User: A proline sits exposed in a loop of large ribosomal subunit protein uL11c, and a minibinder is modelled against it. How do the two proteins meet?

Target: KVKPIKDNWSLGAVVGMIKLALEAGKATPAPPVGPALGSKGVNIMAFCKDYNARTADKAGYVIPVEITVYDDKSFTFILKTPPASVLLIKAAGVEKGSKDPKMEKVGKVTIEQLRAIAAEKLPDLNCTTIESAMRVIAGTAANMGIEVDPPVLEPKKKEIL

Starting binder: SERMLRRMRDAARRELRRMRRRVARSSGPEARETARILRFVDSMLNQAERRIDQGDFDDALNKLGQIFDIFEYLQQ

This is the structural model for those sequences.
């Protein structure tokens, strides 16, 4: 069984936690991964393979990971999402947001890219619909000078009824 | 056993030296990454040797096993 059984806590005793920021798909035994995990006796290559498999679709991002180490030297880990500003910069292909007029011409993302970012961030946002999440992410993009193409602008009225 | 662990240590040290010589003749980002990994392996091998000397054979075996896992990864 892949998840812990509640009536047996002997395998769930946490003895440590490791926090790393790793490029997606590029975990190797080199520092910082090898020394951090090796000091706890954790299987380094097992982590690298699992992390790389789980982040294969996120190439180009640095993914924060929290690794929980148990007293039998097994581990679990969770992947945290980057901030929306980082996701937007990567999608638009720029290094930084606008340093001039904050509303202008630093880069573009497609509405499909915006939707994907919003979907990924939705659990972290204080909203319940993808449309609301998209508006939040679009606001962040605007503050950075990143345009959405086509714009996420709802017409003020559409129903003719 | 201690004798088995010291044989594993000797084998690992031979393989480490061989790989370090190969990477020293190479250049580029892959060679640099491999060199970083091999420096970590060297450190872990020294730790395993100390554990053998101290009689901590379970920890030594864990470290040596991981070293050979890393060698396998580097040969892919």
């Amino acid at each position: 069984k892949v998840k812990p059984i509640k009536d047996n806590w002997s395998l769930g005793a946490v003895v440590g936690m490791i926090k790393l920021a790793l490029e997606a798909g590029k975990a190797t035994p080199a520092p910082p991964v090898g020394p951090a995990l090796g000091s706890k006796g954790v299987n380094i290559m097992a982590f690298c393979k699992d992390y790389n498999a789980r982040t294969a679709d996120k190439a180009g991002y640095v993914i924060p990971v929290e690794i929980t180490v148990y007293d039998d030297k097994s581990f679990t880990f969770i992947l945290k999402t980057p901030p929306a500003s980082v996701l937007l910069i990567k999608a638009a292909g720029v290094e930084k947001g606008s340093k001039d007029p904050k509303m202008e011409k630093v880069g573009k993302v497609t509405i499909e890219q915006l939707r994907a970012i919003a979907a990924e961030k939705l659990p972290d946002l204080n909203c319940t619909t993808i449309e609301s999440a998209m508006r939040v992410i679009a606001g962040t993009a605007a503050n950075m000078g990143i345009e959405v193409d086509p714009p996420v602008l709802e017409p003020k009225k559409k129903e003719i009824l | 056993s201690e004798r088995m662990l010291r044989r594993m240590r000797d084998a690992a040290r031979r393989e480490l030296r061989r790989m370090r010589r190969r990477v020293a003749r190479s250049s580029g980002p892959e060679a640099r990454e491999t060199a970083r990994i091999l420096r970590f392996v060297d450190s872990m091998l020294n730790q395993a040797e100390r554990r053998i000397d101290q009689g901590d054979f379970d920890d030594a075996l864990n470290k040596l096993g991981q070293i050979f896992d890393i060698f396998e990864y580097l040969q892919q």

Expert: That proline is the target's Pro29, which contacts Ile37 on the binder's second helix and Ile70 and Tyr73 on its third. These helices also reach the target's Gly34, Pro35, Ile44 and Met45. All structures and outcomes here are computed, and none is confirmed by experiment.

User: Each round changes the incumbent, the best binder so far. What does Gln66→Tyr do?

Expert: Predicted binding is weaker. Gln66, on the third helix, hydrogen-bonds to the backbone of target Val42 and Ile44 and rests against Asn43 and Ile44. The tyrosine variant has no reliable placement, perhaps because a phenol cannot reproduce the amide's bonds.

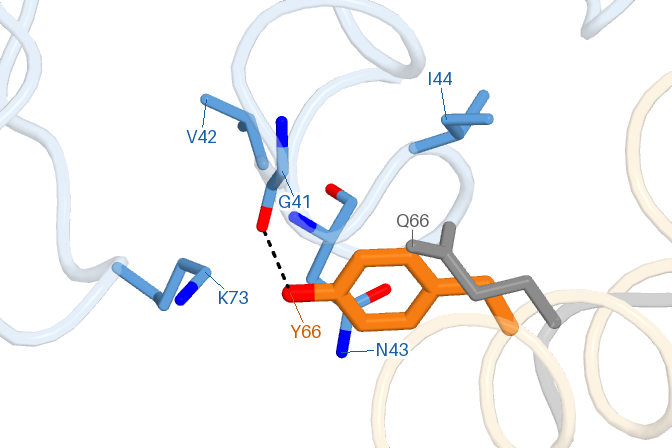
Gln66→Tyr, with the old side chain gray, the new one orange, and target Gly41, Val42, Asn43, Ile44 and Lys73 blue. Dashes in these pictures mark polar contacts in a single prediction; only those that persist from model to model count as bonds in the text.

User: And Ile70→Trp?

Expert: It brings a large predicted loss. Ile70 fits against target Pro29 and Met45, whereas with tryptophan the docking becomes uncertain. The indole is probably too bulky for that space.

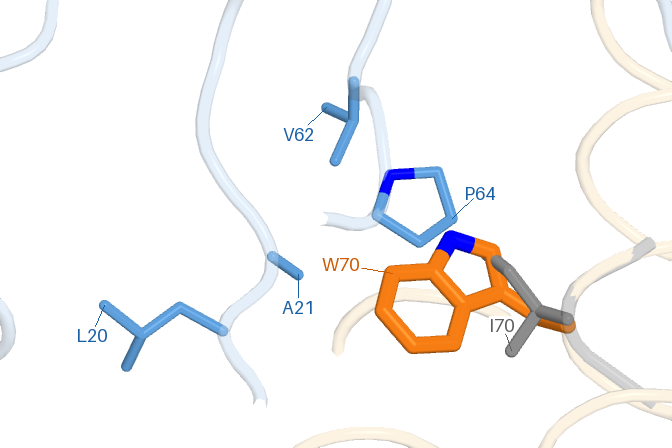
Ile70→Trp, with the old binder overlaid on the new pose, near target Leu20, Ala21, Val62 and Pro64.

User: What about Asp69→Leu?

Expert: Predicted binding is about the same, so Asp69 stays. Either side chain leans on target Met45 from the third helix, suggesting that this contact needs no charge and gains little from hydrophobicity.

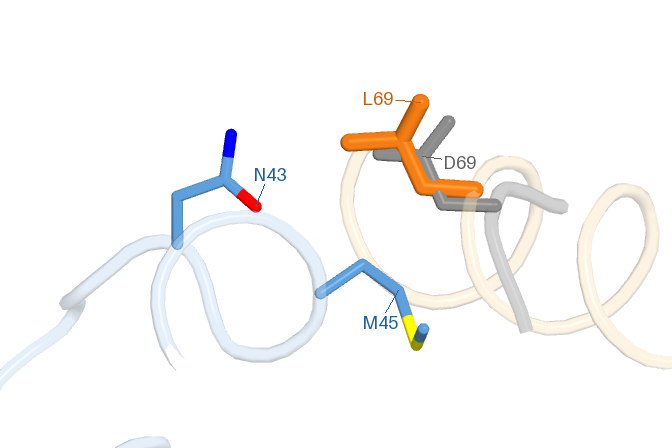
Asp69→Leu beside target Asn43 and Met45.

User: How does Gln66→Phe fare?

Expert: It is predicted to bind far worse, with no dependable pose. Phenylalanine's ring cannot make glutamine's hydrogen bonds to the target backbone. Together with tyrosine, this points to a need for a slender polar group.

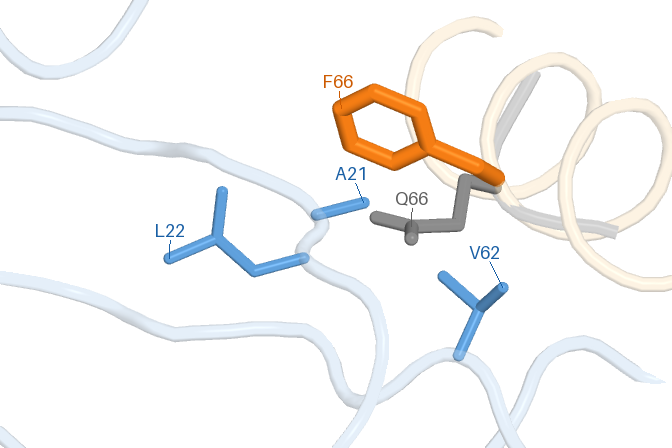
Gln66→Phe, with the old binder overlaid on the new pose, near target Ala21, Leu22 and Val62.

User: What happens with Phe40→Thr?

Expert: The change is computed to be strongly unfavorable. Phe40, on the second helix, covers target Gly34, Pro35 and Ile44. Glycine leaves a flat surface that suits a ring, and threonine is probably too short to span it, though its own contacts are uncertain.

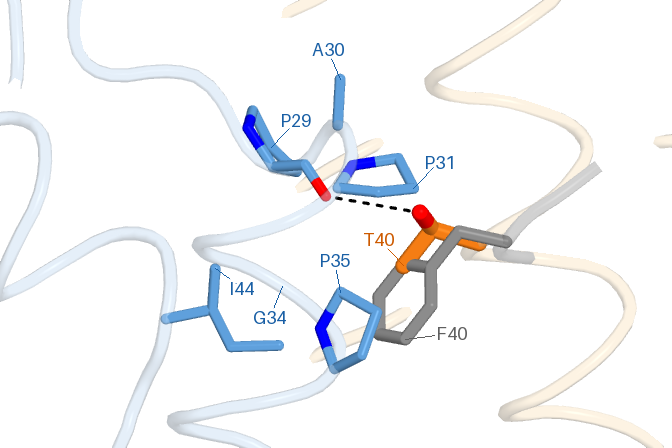
Phe40→Thr with target Pro29, Ala30, Pro31, Gly34, Pro35 and Ile44.

User: And Asn62→Tyr?

Expert: That gives a predicted loss. Asn62, on the third helix, only grazes target Gly41, and the variant cannot be placed with confidence. So light a contact does not explain the result.

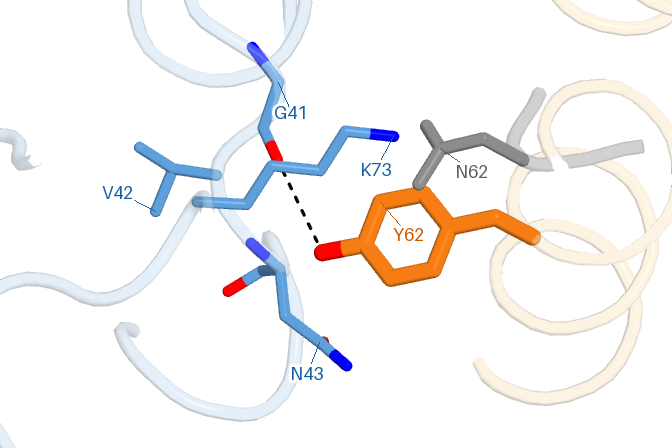
Asn62→Tyr near target Gly41, Val42, Asn43 and Lys73.

User: What does Phe40→His do?

Expert: Predicted binding is much weaker, and the arrangement of the complex is unclear. Histidine keeps a ring, but a smaller, more polar one, so aromaticity alone seems insufficient against target Gly34, Pro35 and Ile44.

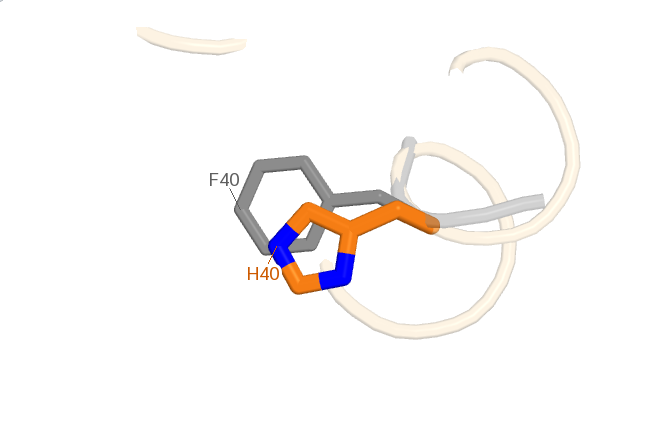
Phe40→His, with the old binder overlaid on the new pose and no target residue close enough to draw.

User: How about Tyr73→Arg?

Expert: A large loss is predicted. Tyr73 lies against target Pro29 and Met45, while the arginine variant finds no convincing pose. A flexible, charged chain is likely a poor substitute for a ring on these nonpolar residues.

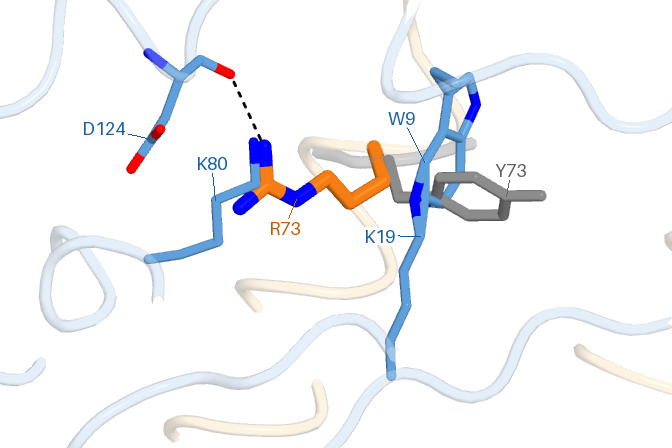
Tyr73→Arg, with the old binder overlaid on the new pose, near target Trp9, Lys19, Lys80 and Asp124.

User: And Ile37→Asn?

Expert: This variant is predicted to bind much worse. Ile37 nestles against target Pro29 and Ala30, and asparagine leaves the docking in doubt. Burying an amide there may cost it water without supplying hydrogen-bond partners.

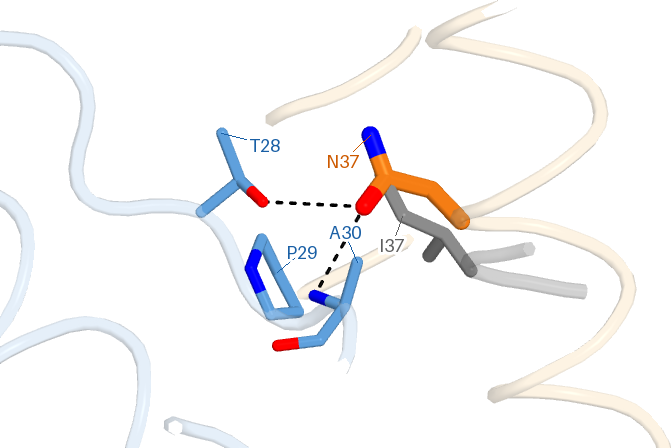
Ile37→Asn beside target Thr28, Pro29 and Ala30.

User: What comes of Gly65→Glu?

Expert: Predicted binding is much stronger, and this design becomes the incumbent. Neither residue keeps up a contact with the target, so contacts do not explain the gain. Glutamate favors helices far more than glycine does, and may steady the third helix right beside Gln66.

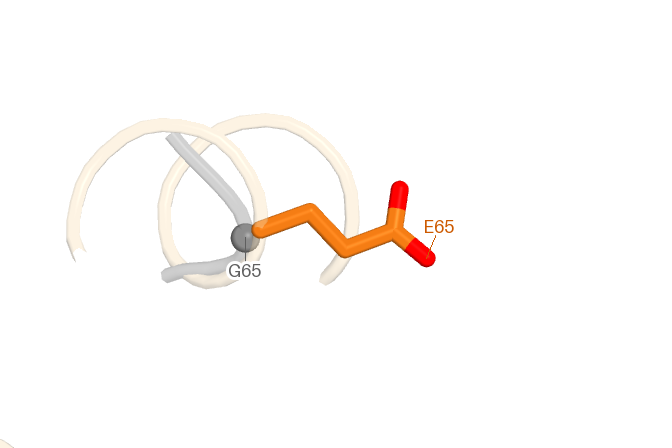
Gly65→Glu, with no target residue close enough to draw.

User: With Glu65 in place, what does Phe40→Lys do?

Expert: It is computed to be highly unfavorable. The ring over target Gly34, Pro35 and Ile44 is gone, and no trustworthy pose emerges. Lysine presumably offers too little flat surface and brings charge to a nonpolar patch.

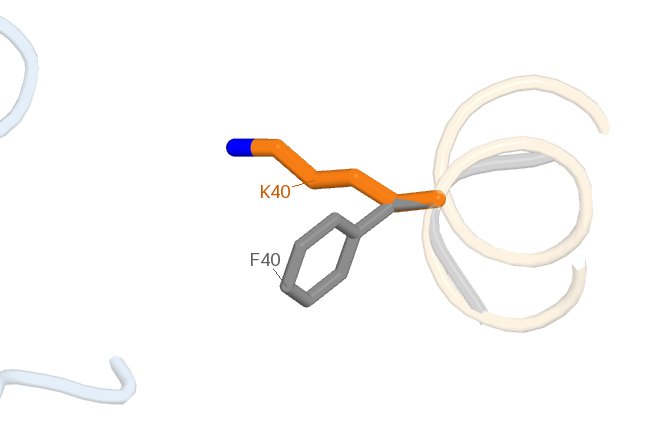
Phe40→Lys, with the old binder overlaid on the new pose and no target residue within drawing range.

User: And Phe40→Asn?

Expert: Predicted binding is again far weaker, with the placement unresolved. Like threonine, histidine and lysine, asparagine is more polar than phenylalanine, which suggests that this patch needs a broad hydrophobic face.

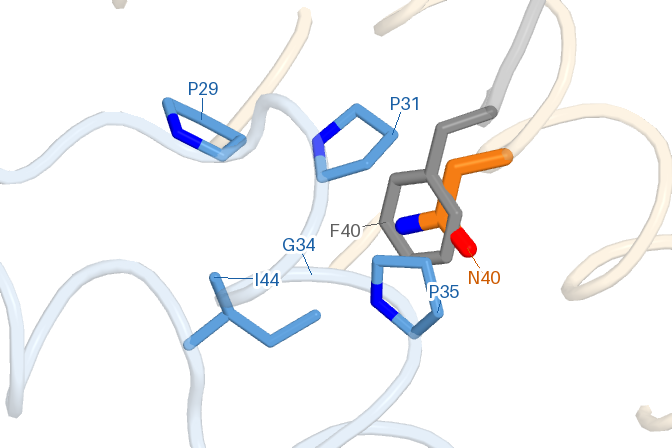
Phe40→Asn with target Pro29, Pro31, Gly34, Pro35 and Ile44.

User: How does Ile37→Met fare?

Expert: The predicted loss is large. Methionine still contacts target Pro29 and Ala30, but the binder's neighboring Arg36 loses both its contact with Ala30 and its hydrogen bond to the backbone of target Pro31. Taken with asparagine, this implies that isoleucine's branched shape matters along with its hydrophobicity.

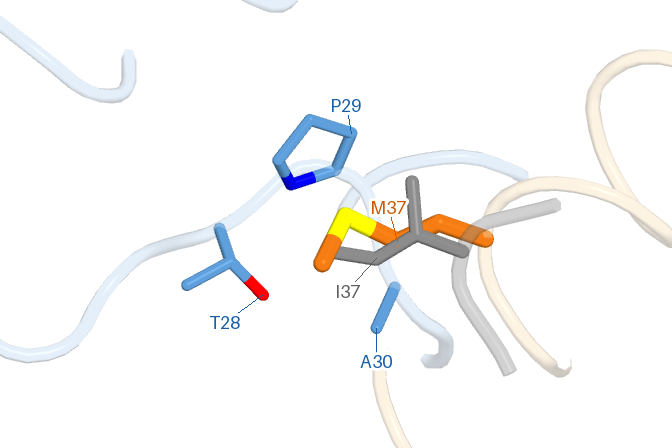
Ile37→Met beside target Thr28, Pro29 and Ala30.

User: What about Met44→Tyr?

Expert: It is predicted to bind better, so Tyr44 joins Glu65 in the incumbent. The binder's Met44, on the second helix, only brushes the target's Ile44. Tyrosine settles against target Gly38 and hydrogen-bonds to its backbone. Glycine leaves the backbone accessible, which plausibly suits a ring tipped with a hydroxyl.

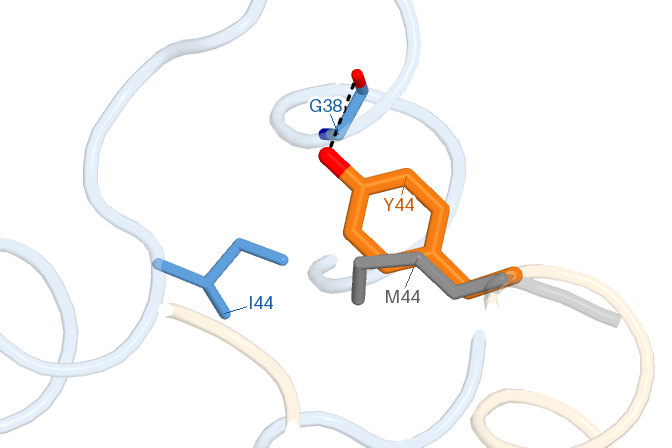
Met44→Tyr with target Gly38 and Ile44.

User: And Glu30→Arg?

Expert: The change is computed to be roughly neutral and is not kept. Neither side chain at this second-helix position engages the target consistently, which may be why reversing the charge matters so little.

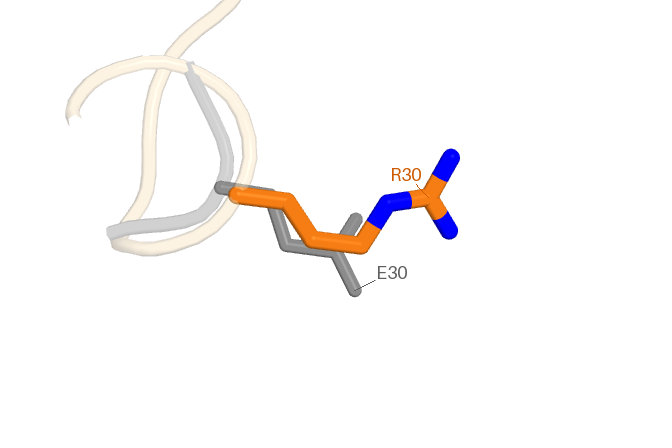
Glu30→Arg, with no target residue near enough to show.

User: What does Glu33→Met do?

Expert: Predicted binding is essentially unchanged, and the incumbent stands. Glu33, on the second helix, hydrogen-bonds to target Thr28, while methionine only skims Thr28 and Ala30. That bond appears dispensable, perhaps because water competes for it.

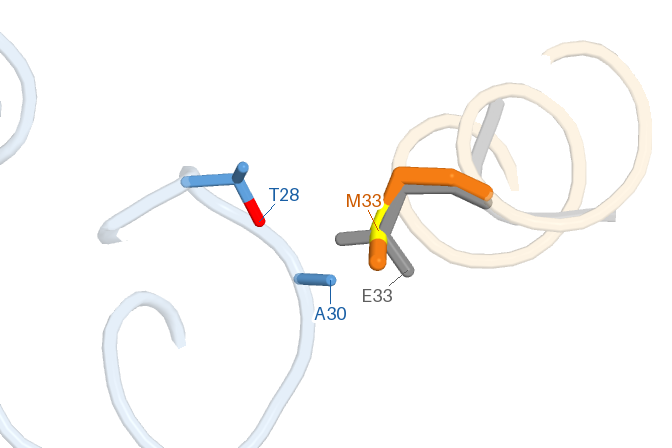
Glu33→Met near target Thr28 and Ala30.

User: How about Lys63→Leu?

Expert: It is predicted to bind far worse. Lys63, on the third helix, lightly meets target Gly38, and leucine makes no lasting contact. Elsewhere, the target's Ile44 gains contact with binder Tyr44 but loses its packing against binder Gln66. That shift may contribute to the loss, since lysine's own contact seems too slight to account for it.

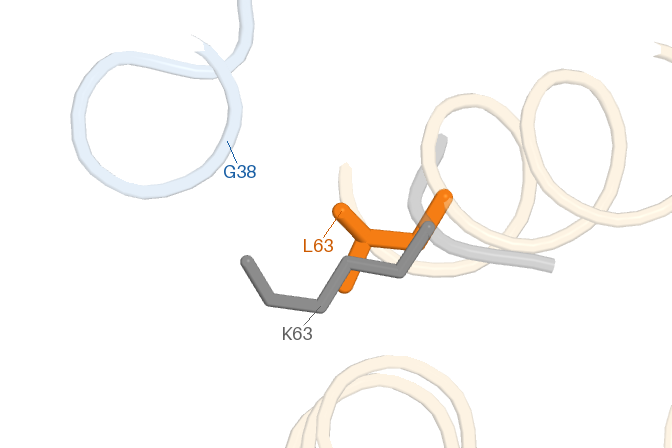
Lys63→Leu near target Gly38.

User: Which design is best overall?

Expert: The one carrying Met44→Tyr + Gly65→Glu: SERMLRRMRDAARRELRRMRRRVARSSGPEARETARILRFVDSYLNQAERRIDQGDFDDALNKLEQIFDIFEYLQQ

Its predicted binding is much stronger than the starting binder's, and its interface is modelled with confidence. The main original contacts remain, joined by Tyr44 against target Gly38 and a salt bridge between binder Asp59 and target Lys73.

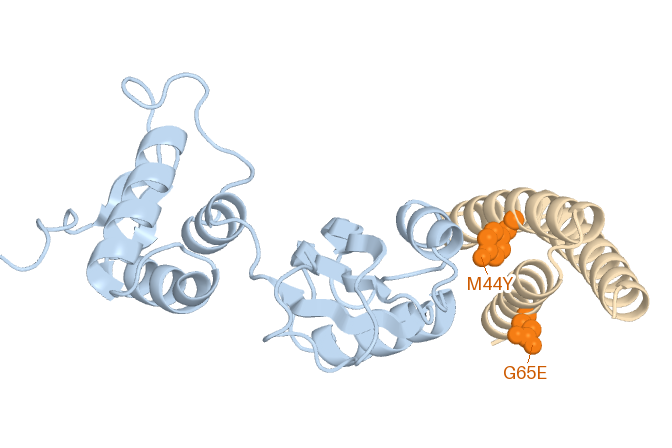
The final complex, with the target pale blue, the binder pale orange, and the side chains from Met44→Tyr + Gly65→Glu as orange spheres.

User: So what does this target want from a binder?

Expert: The predictions favor closely fitted nonpolar side chains: branched Ile37 against target Pro29 and Ala30, a hydrophobic ring at binder position 40 over target Gly34, Pro35 and Ile44, and compact Ile70 with aromatic Tyr73 against target Pro29 and Met45. They also favor hydrogen bonds to the target's backbone, from the amide of Gln66 and the hydroxyl of Tyr44.

Elsewhere on the binder, they prefer glutamate to glycine at 65 and support keeping Asn62 and Lys63, although these make little or no direct contact. Positions 30, 33 and 69 tolerate the changes tried. The things to avoid are polar replacements at 37 and 40, arginine at 73, aromatic rings at 66, tryptophan at 70, and even a mild swap such as methionine at 37 that disturbs a neighbor's contacts.